# Mutating a helical minibinder against an AsnC family regulator

The target was an AsnC family transcriptional regulator from Candidatus Woesearchaeota, possibly a single domain of the full protein. Its binding site lay across a group of β-strands and their adjoining loops, where hydrophobic side chains mixed with polar groups.

Target sequence: MTAAMHWGDPLISAFVLIAVRAGREKKVLNEIQGVKGIEFVNELYGEWDLIAKLEGEQLEAIDHIISDDIRTNPDVKLTSTMIVAR

Starting minibinder: SEEEVEAVIRLLEALIGSFRIMAADPESPQARDPELQRNLLETLGMALESADALIEELRREGETELADRLQRKRDEAAEVYERERREAERQQ

Predicted complex (target, then binder):
Amino acid sequence: MTAAMHWGDPLISAFVLIAVRAGREKKVLNEIQGVKGIEFVNELYGEWDLIAKLEGEQLEAIDHIISDDIRTNPDVKLTSTMIVAR
Amino acid sequence: SEEEVEAVIRLLEALIGSFRIMAADPESPQARDPELQRNLLETLGMALESADALIEELRREGETELADRLQRKRDEAAEVYERERREAERQQ
């Protein structure tokens, strides 16, 4: 199904759980905060260190953000992505 | 799909867990940070909306067992959300 665009049409959304190197949580948050397609990033406590909400026109855009703007960060150890049905 | 349900449950568990850790250590810097608490609460609210949409879809499709599994976690998360929402309002 082709993703709808513009004027309140839903984009594809995803939540990404992120585990980072100990002590690097705020650093990584600041480095990925503001990346186009990342709506927000917040700290978590426990097994996961950060959560990000991503939006994109299609799944490839979501995968691109994860691979190029999150996983390339040397302080990111692991990610787990949950695509949100619309 | 079962993968979608497991992913949403994992998301809800991560958010609930964060609130429980802060509740267990109210003197911690994170437990005393109102902006962090508000952001997590907003995130939990959005996660609940995602869970509700998936539950509705699963029931429409006749996937009752999967819907029930997600419903149970969703209800647990909703109790945390409402408790934390009321606490946040009382502190404003």

All structures and outcomes described here were computed, and none was measured in an experiment.

The binder had 92 residues in three helices. On helix 1, Leu11 lay against the target's Phe15, Leu17 and Met82, Arg10 hydrogen-bonded to target Ser80, and Ser18, Ile21 and Met22 gathered around target Tyr45. On helix 2, Asn39 hydrogen-bonded to target Asn42, while Thr43 and Met46 covered target Phe15. Each step introduced one mutation into the template, meaning the best design so far, and was compared with it.

## p.Leu54Tyr

Predicted affinity following p.Leu54Tyr turned out far higher. Leu54, on binder helix 2, had made no lasting contact with the target. Tyrosine rested against target Ala85 and hydrogen-bonded to the backbone of Ile83. Its greater reach and polar tip probably let an idle position engage the end of this strand. The mutant became the template.

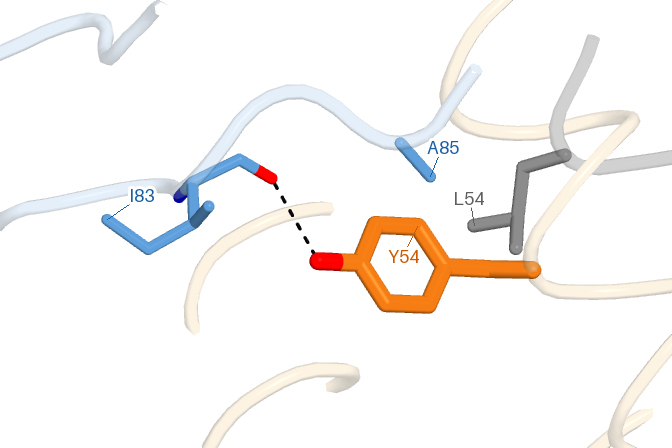
Close-up of p.Leu54Tyr with target Ile83 and Ala85, showing the old side chain in gray, the new one in orange and target residues in blue. In every panel, a dashed line is a polar contact in that particular model; the text follows the consensus of the predictions, so the two can differ.

## p.Ile21Arg

With p.Ile21Arg, the binder was predicted to hold the target about as tightly as the template did. Arginine on helix 1 kept isoleucine's contact with target Tyr45 and also reached Gly46. Binder Asp25 gained a hydrogen bond to Tyr45 and Ser28 settled against it, while binder Leu36 lost touch with it. These exchanges may have cancelled out, and the template was retained.

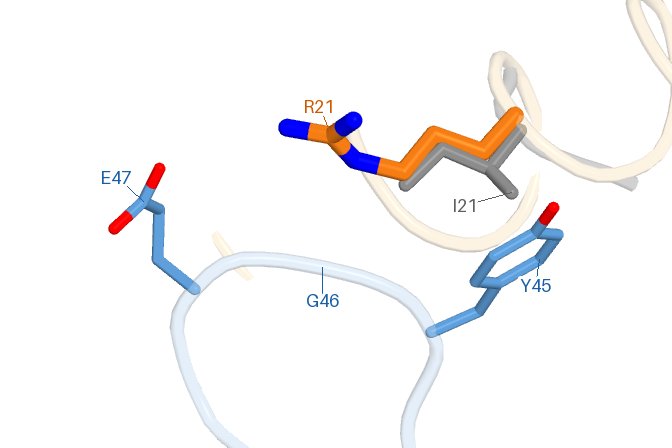
Close-up of p.Ile21Arg with target Tyr45, Gly46 and Glu47.

## p.Ala14Ile

Versus the template, p.Ala14Ile bound far worse in the prediction. Ala14 on helix 1 had nestled against target Leu17 and Trp48. Isoleucine touched both and added Leu44, but binder Arg10 lost its contacts with Leu17 and Trp48, and binder Val8 left target Met82. The branched side chain may have propped the helix away from the surface. Alanine stayed.

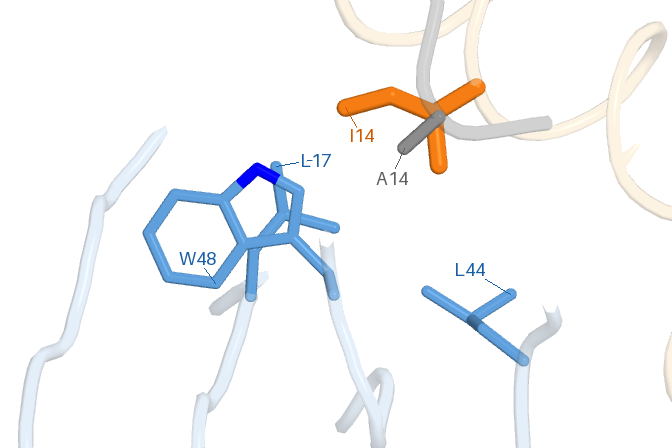
Close-up of p.Ala14Ile with target Leu17, Leu44 and Trp48.

## p.Ala7Gly

The predicted result of p.Ala7Gly was much weaker binding. The methyl group of Ala7 on helix 1 had rested on target Met82, which glycine only grazed. The mutation probably removed a snug hydrophobic contact, and glycine's flexibility may also have loosened the helix. It was discarded.

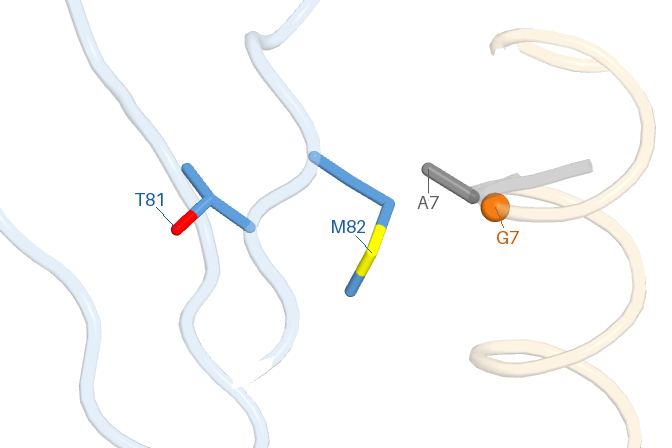
Close-up of p.Ala7Gly with target Thr81 and Met82.

## p.Ala53Glu

Here p.Ala53Glu kept predicted binding roughly steady. Both alanine and glutamate at this helix 2 position lay against target Ala85. Although target Arg86 was nearby, no salt bridge appeared, so the added charge seemed to find no partner. The template kept Ala53.

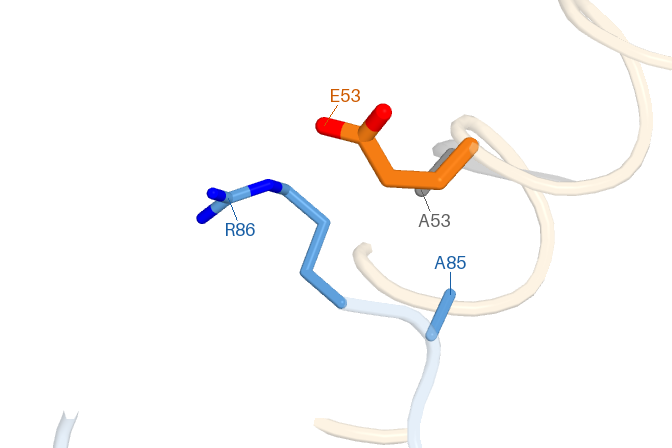
Close-up of p.Ala53Glu with target Ala85 and Arg86.

## p.Ser50Tyr

Modelled affinity after p.Ser50Tyr came out lower. Ser50 on helix 2 had hydrogen-bonded to the backbone of target Ala85. Tyrosine instead bonded to the backbone of Ile83 and leaned on Met82 and Val84. Elsewhere, binder Thr43 gained target Phe40 while binder Leu11 lost target Leu17. The ring's new contacts apparently failed to compensate for the close fit of serine, which was retained.

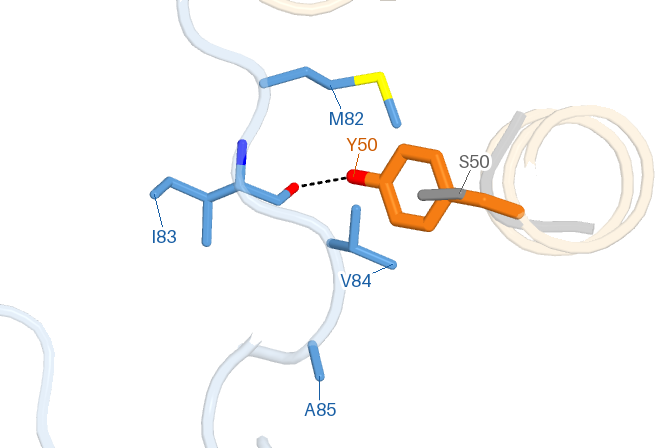
Close-up of p.Ser50Tyr with target Met82, Ile83, Val84 and Ala85.

## p.Ala7Met

A binder carrying p.Ala7Met was predicted to grip the target far more loosely. Methionine on helix 1 touched target Met82, as alanine had, and binder Leu15 gained a contact with target Ile51. These contacts did not explain the drop, though the longer side chain may have been hard to accommodate. The template was unchanged.

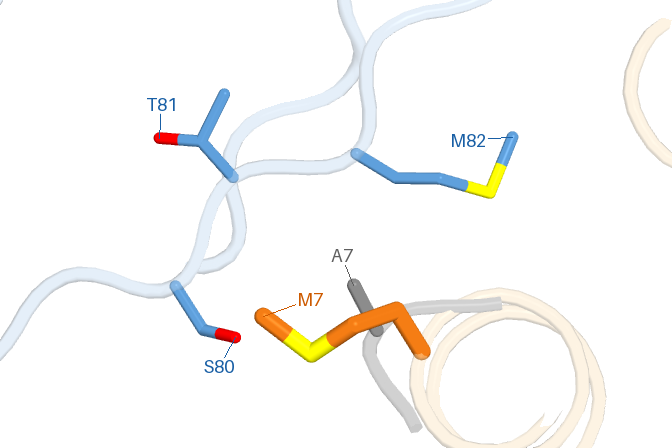
Close-up of p.Ala7Met with target Ser80, Thr81 and Met82.

## p.Ala7Leu

Compared with the template, p.Ala7Leu was expected to bind far worse. Leucine gave up alanine's contact with target Met82 and merely brushed Ser80 and Thr81, while binder Leu36 lost target Tyr45. Since glycine, methionine and leucine all fared badly, this spot on helix 1 seemed to suit a side chain the size of a methyl group. Ala7 remained.

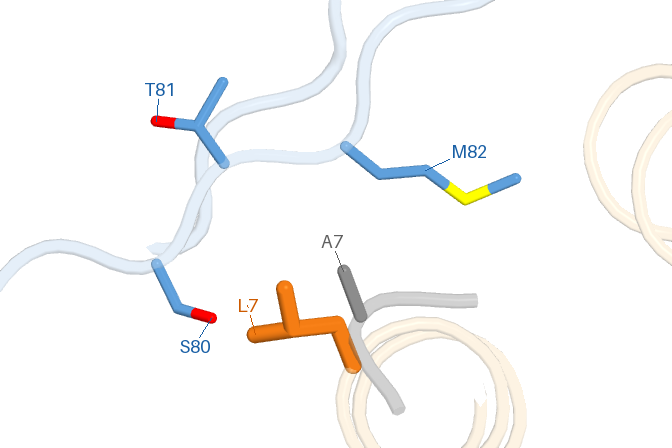
Close-up of p.Ala7Leu with target Ser80, Thr81 and Met82.

## p.Leu12Ile

In short, p.Leu12Ile gave better predicted binding. Neither leucine nor isoleucine at this helix 1 position made sustained contact with the target. Elsewhere, binder Arg10 moved from target Leu17 and Trp48 to lie against Ser80. Binder Leu36 gained target Asn42, binder Asn39 gained target Phe40, and binder Met22 lost target Tyr45. The effect was presumably indirect, perhaps through altered packing between the helices. This mutant, which also carried Tyr54, became the template.

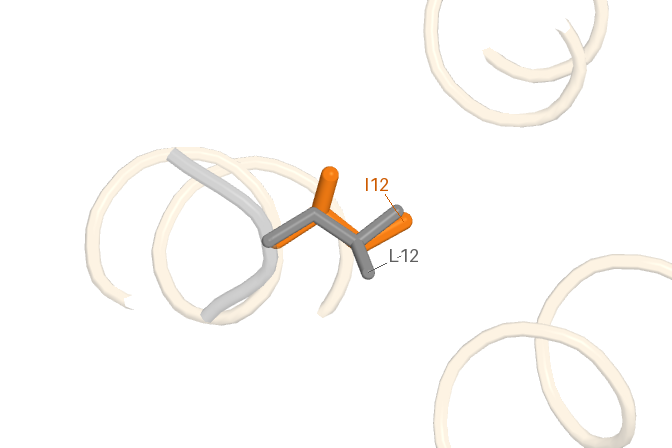
Close-up of p.Leu12Ile, with no target residue near enough to be drawn.

## p.Ile21Arg on the Ile12 template

On this template, p.Ile21Arg left computed binding about level. Arginine again added target Gly46 to isoleucine's contact with Tyr45, and binder Asp25 both touched Tyr45 and hydrogen-bonded to it. Binder Arg10 traded its packing on target Ser80 for Trp48. The position seemed tolerant, perhaps because arginine's aliphatic stem could stand in for isoleucine. Ile21 was kept.

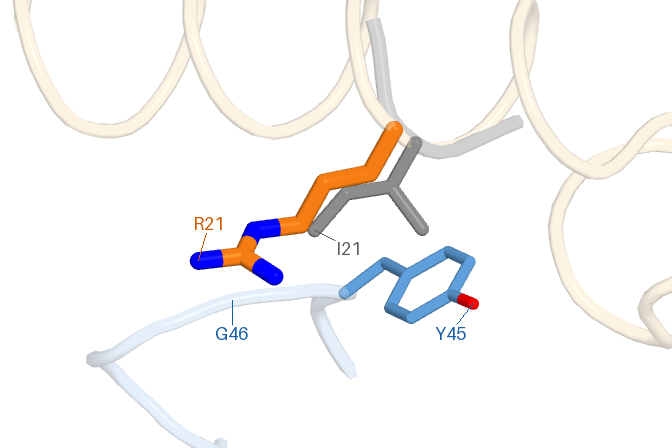
Close-up of p.Ile21Arg with target Tyr45 and Gly46.

## p.Gln91Arg

Predicted affinity following p.Gln91Arg was essentially unchanged. The residue sat at the end of binder helix 3, where neither glutamine nor arginine engaged the target. A positive charge so far from the site probably had little to act on, and the mutation was not carried forward.

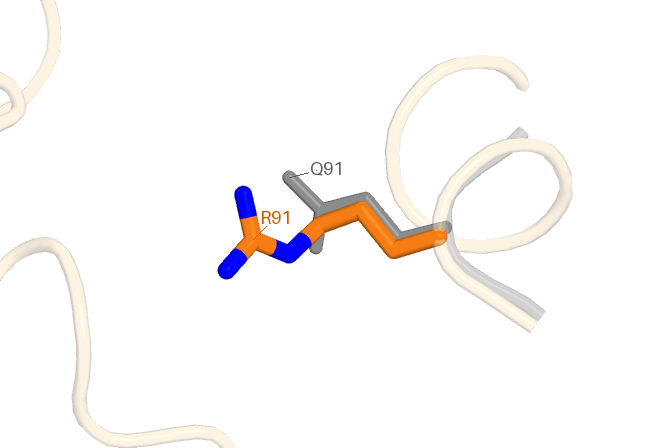
Close-up of p.Gln91Arg, with no target residue within drawing range.

## p.Arg10Leu

With p.Arg10Leu, the binder held the target more loosely in the model. Arg10 on helix 1 had lain against target Ser80 and hydrogen-bonded to it. Leucine, whose side chain cannot form that bond, turned to target Leu17 and Trp48. The hydrophobic contacts were apparently worth less than the polar one they replaced, so arginine stayed.

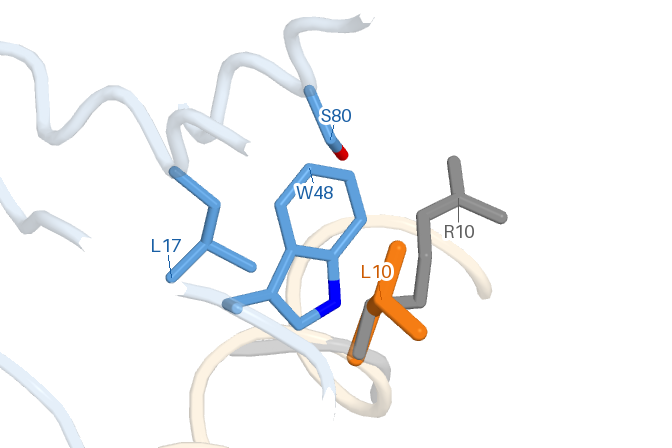
Close-up of p.Arg10Leu with target Leu17, Trp48 and Ser80.

## p.Asn39Phe

Against the template, p.Asn39Phe was predicted to bind worse. Binder Asn39 on helix 2 had touched target Phe40 and hydrogen-bonded to target Asn42. Phenylalanine contacted both, along with Ile51, but could not make the hydrogen bond. Binder Glu42 also lost its salt bridge with target Lys53, although it moved clear of the like-charged target Glu39.

Binder Leu36 switched from target Asn42 to Tyr45, and binder Arg10 and Ser50 picked up target Trp48 and Val84, respectively. The lost polar pairings probably outweighed the added packing, and Asn39 was retained.

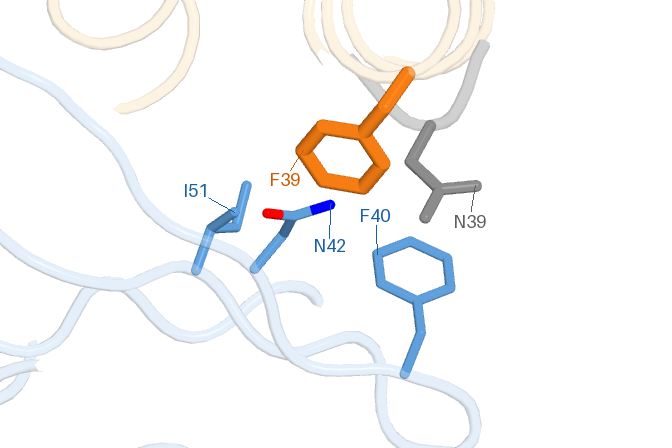
Close-up of p.Asn39Phe with target Phe40, Asn42 and Ile51.

## p.Leu36Tyr

The forecast for p.Leu36Tyr was weaker binding. Leu36 on helix 2 had rested on target Asn42, whereas tyrosine lay against Glu43 and hydrogen-bonded to its backbone. Binder Asn39 lost both its bond to target Asn42 and its contact with Phe40. Binder Arg10 shifted its packing from target Ser80 to Leu17 and Trp48, and binder Leu11 gained target Ile51. The large ring may have bought its own hydrogen bond at the expense of its neighbor's. The template stood.

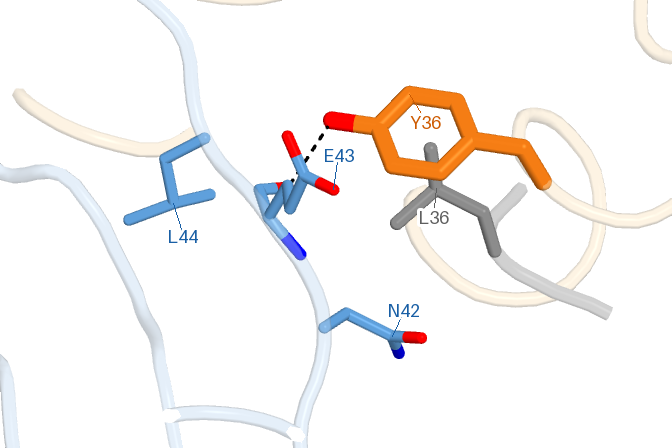
Close-up of p.Leu36Tyr with target Asn42, Glu43 and Leu44.

## p.Arg10Met

Here p.Arg10Met lowered predicted binding sharply. Like leucine, methionine at this helix 1 position abandoned target Ser80 for Leu17 and Trp48, and binder Met22 regained target Tyr45. Both replacements pointed to the value of arginine's hydrogen bond, although the contacts did not show why methionine cost more. The template kept Arg10.

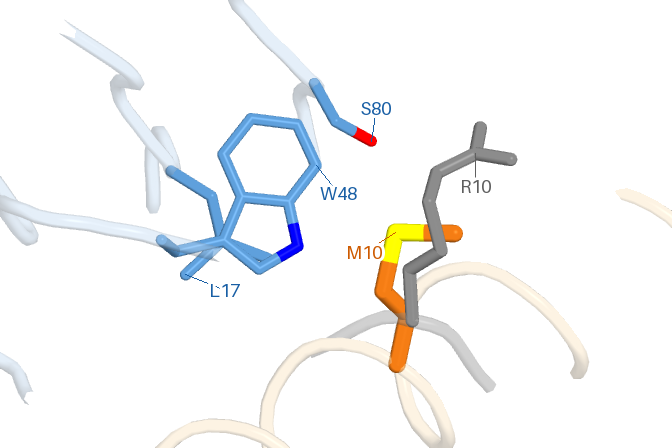
Close-up of p.Arg10Met with target Leu17, Trp48 and Ser80.

## p.Leu36His

Computed affinity after p.Leu36His turned out about the same. Histidine on helix 2 preserved leucine's contact with target Asn42. Binder Arg10 added target Leu17 and Trp48, and binder Met22 added target Tyr45. Unlike tyrosine, the smaller ring left the hydrogen bond of binder Asn39 intact, which may explain why it was tolerated. Leu36 remained in the template.

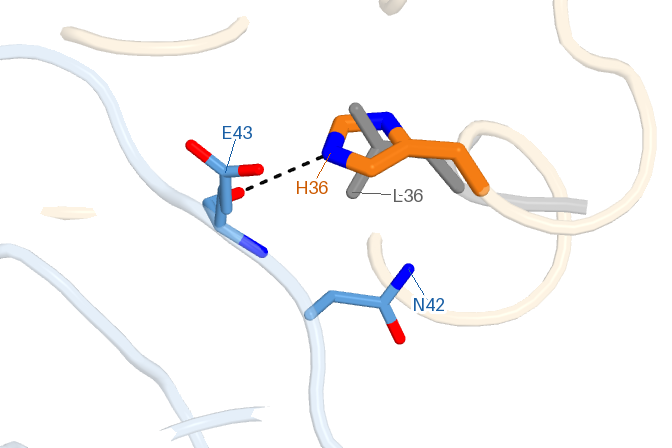
Close-up of p.Leu36His with target Asn42 and Glu43.

## p.Leu11Tyr

The p.Leu11Tyr binder was predicted to hold the target much more loosely. Leu11 on helix 1 had fitted among target Phe15, Leu17 and Met82. Tyrosine kept Phe15 and Met82 but exchanged Leu17 for Ile51. Binder Ala14 also lost target Leu17, and binder Arg10 lost all contact with target Ser80. A bulky ring with a polar tip probably fitted this hydrophobic patch poorly and displaced its neighbors. The mutation was set aside.

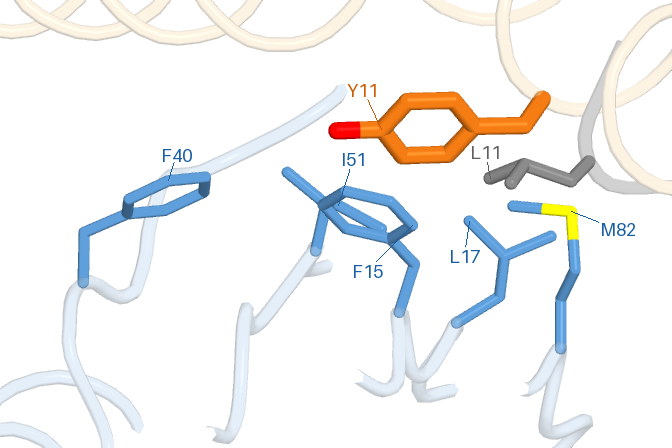
Close-up of p.Leu11Tyr with target Phe15, Leu17, Phe40, Ile51 and Met82.

## p.Ser50Phe

Versus the template, p.Ser50Phe bound far worse in the prediction. Ser50 on helix 2 had touched target Met82 and Ala85 and hydrogen-bonded to the Ala85 backbone. Phenylalanine lay on Met82 and Val84 without any such bond. Binder Ala7, Arg10 and Met46 lost packing on target Met82, Ser80 and Val84, respectively, while Arg10 gained target Trp48 and binder Met22 gained target Tyr45.

Both aromatic replacements seemed too large for this position, and tyrosine's substitute hydrogen bond may have softened its penalty. Serine was kept.

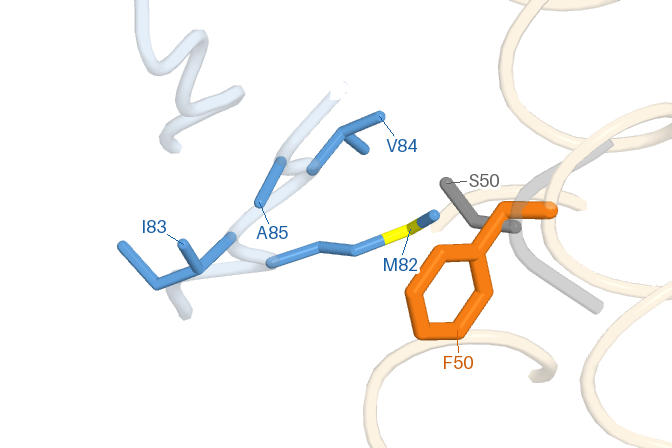
Close-up of p.Ser50Phe with target Met82, Ile83, Val84 and Ala85.

## The design carrying p.Leu12Ile + p.Leu54Tyr

The best design combined p.Leu12Ile + p.Leu54Tyr. It was predicted to bind far better than the starting minibinder, and its interface was modelled with confidence.

Final sequence: SEEEVEAVIRLIEALIGSFRIMAADPESPQARDPELQRNLLETLGMALESADAYIEELRREGETELADRLQRKRDEAAEVYERERREAERQQ

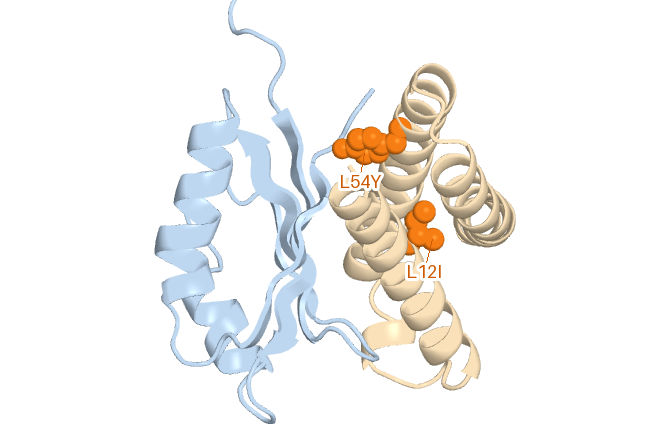
The whole final complex, with the target in pale blue, the binder in pale orange and the side chains that differ from the start as orange spheres.

## What this target wants from a binder

The predictions favored a close hydrophobic fit between helix 1 and the target's Phe15, Leu17 and Met82. That meant leucine at binder position 11 and small alanines at 7 and 14. Every larger residue tried at these positions carried a heavy predicted cost, as did glycine at 7. Isoleucine was preferred to leucine at 12, apparently for indirect reasons.

Around this patch, the predictions favored side chains able to hydrogen-bond: binder Arg10 to target Ser80, binder Asn39 to target Asn42, and binder Ser50 and Tyr54 to the target backbone at Ala85 and Ile83. The binder's Glu42 salt bridge to target Lys53, its Thr43 and Met46 on target Phe15, and its Ser18 and Gln30 at target Tyr45 also belonged to the modelled interface, though none was mutated. Binder positions 21, 53 and 91 tolerated the charged residues tried, and 36 accepted histidine, all without predicted gain.

The models argued against hydrophobic replacements at binder positions 10 and 39, and against large aromatic rings at 11, 36 and 50, even when these made new contacts. Added bulk was favored only at position 54, where it reached the target from a previously unused position.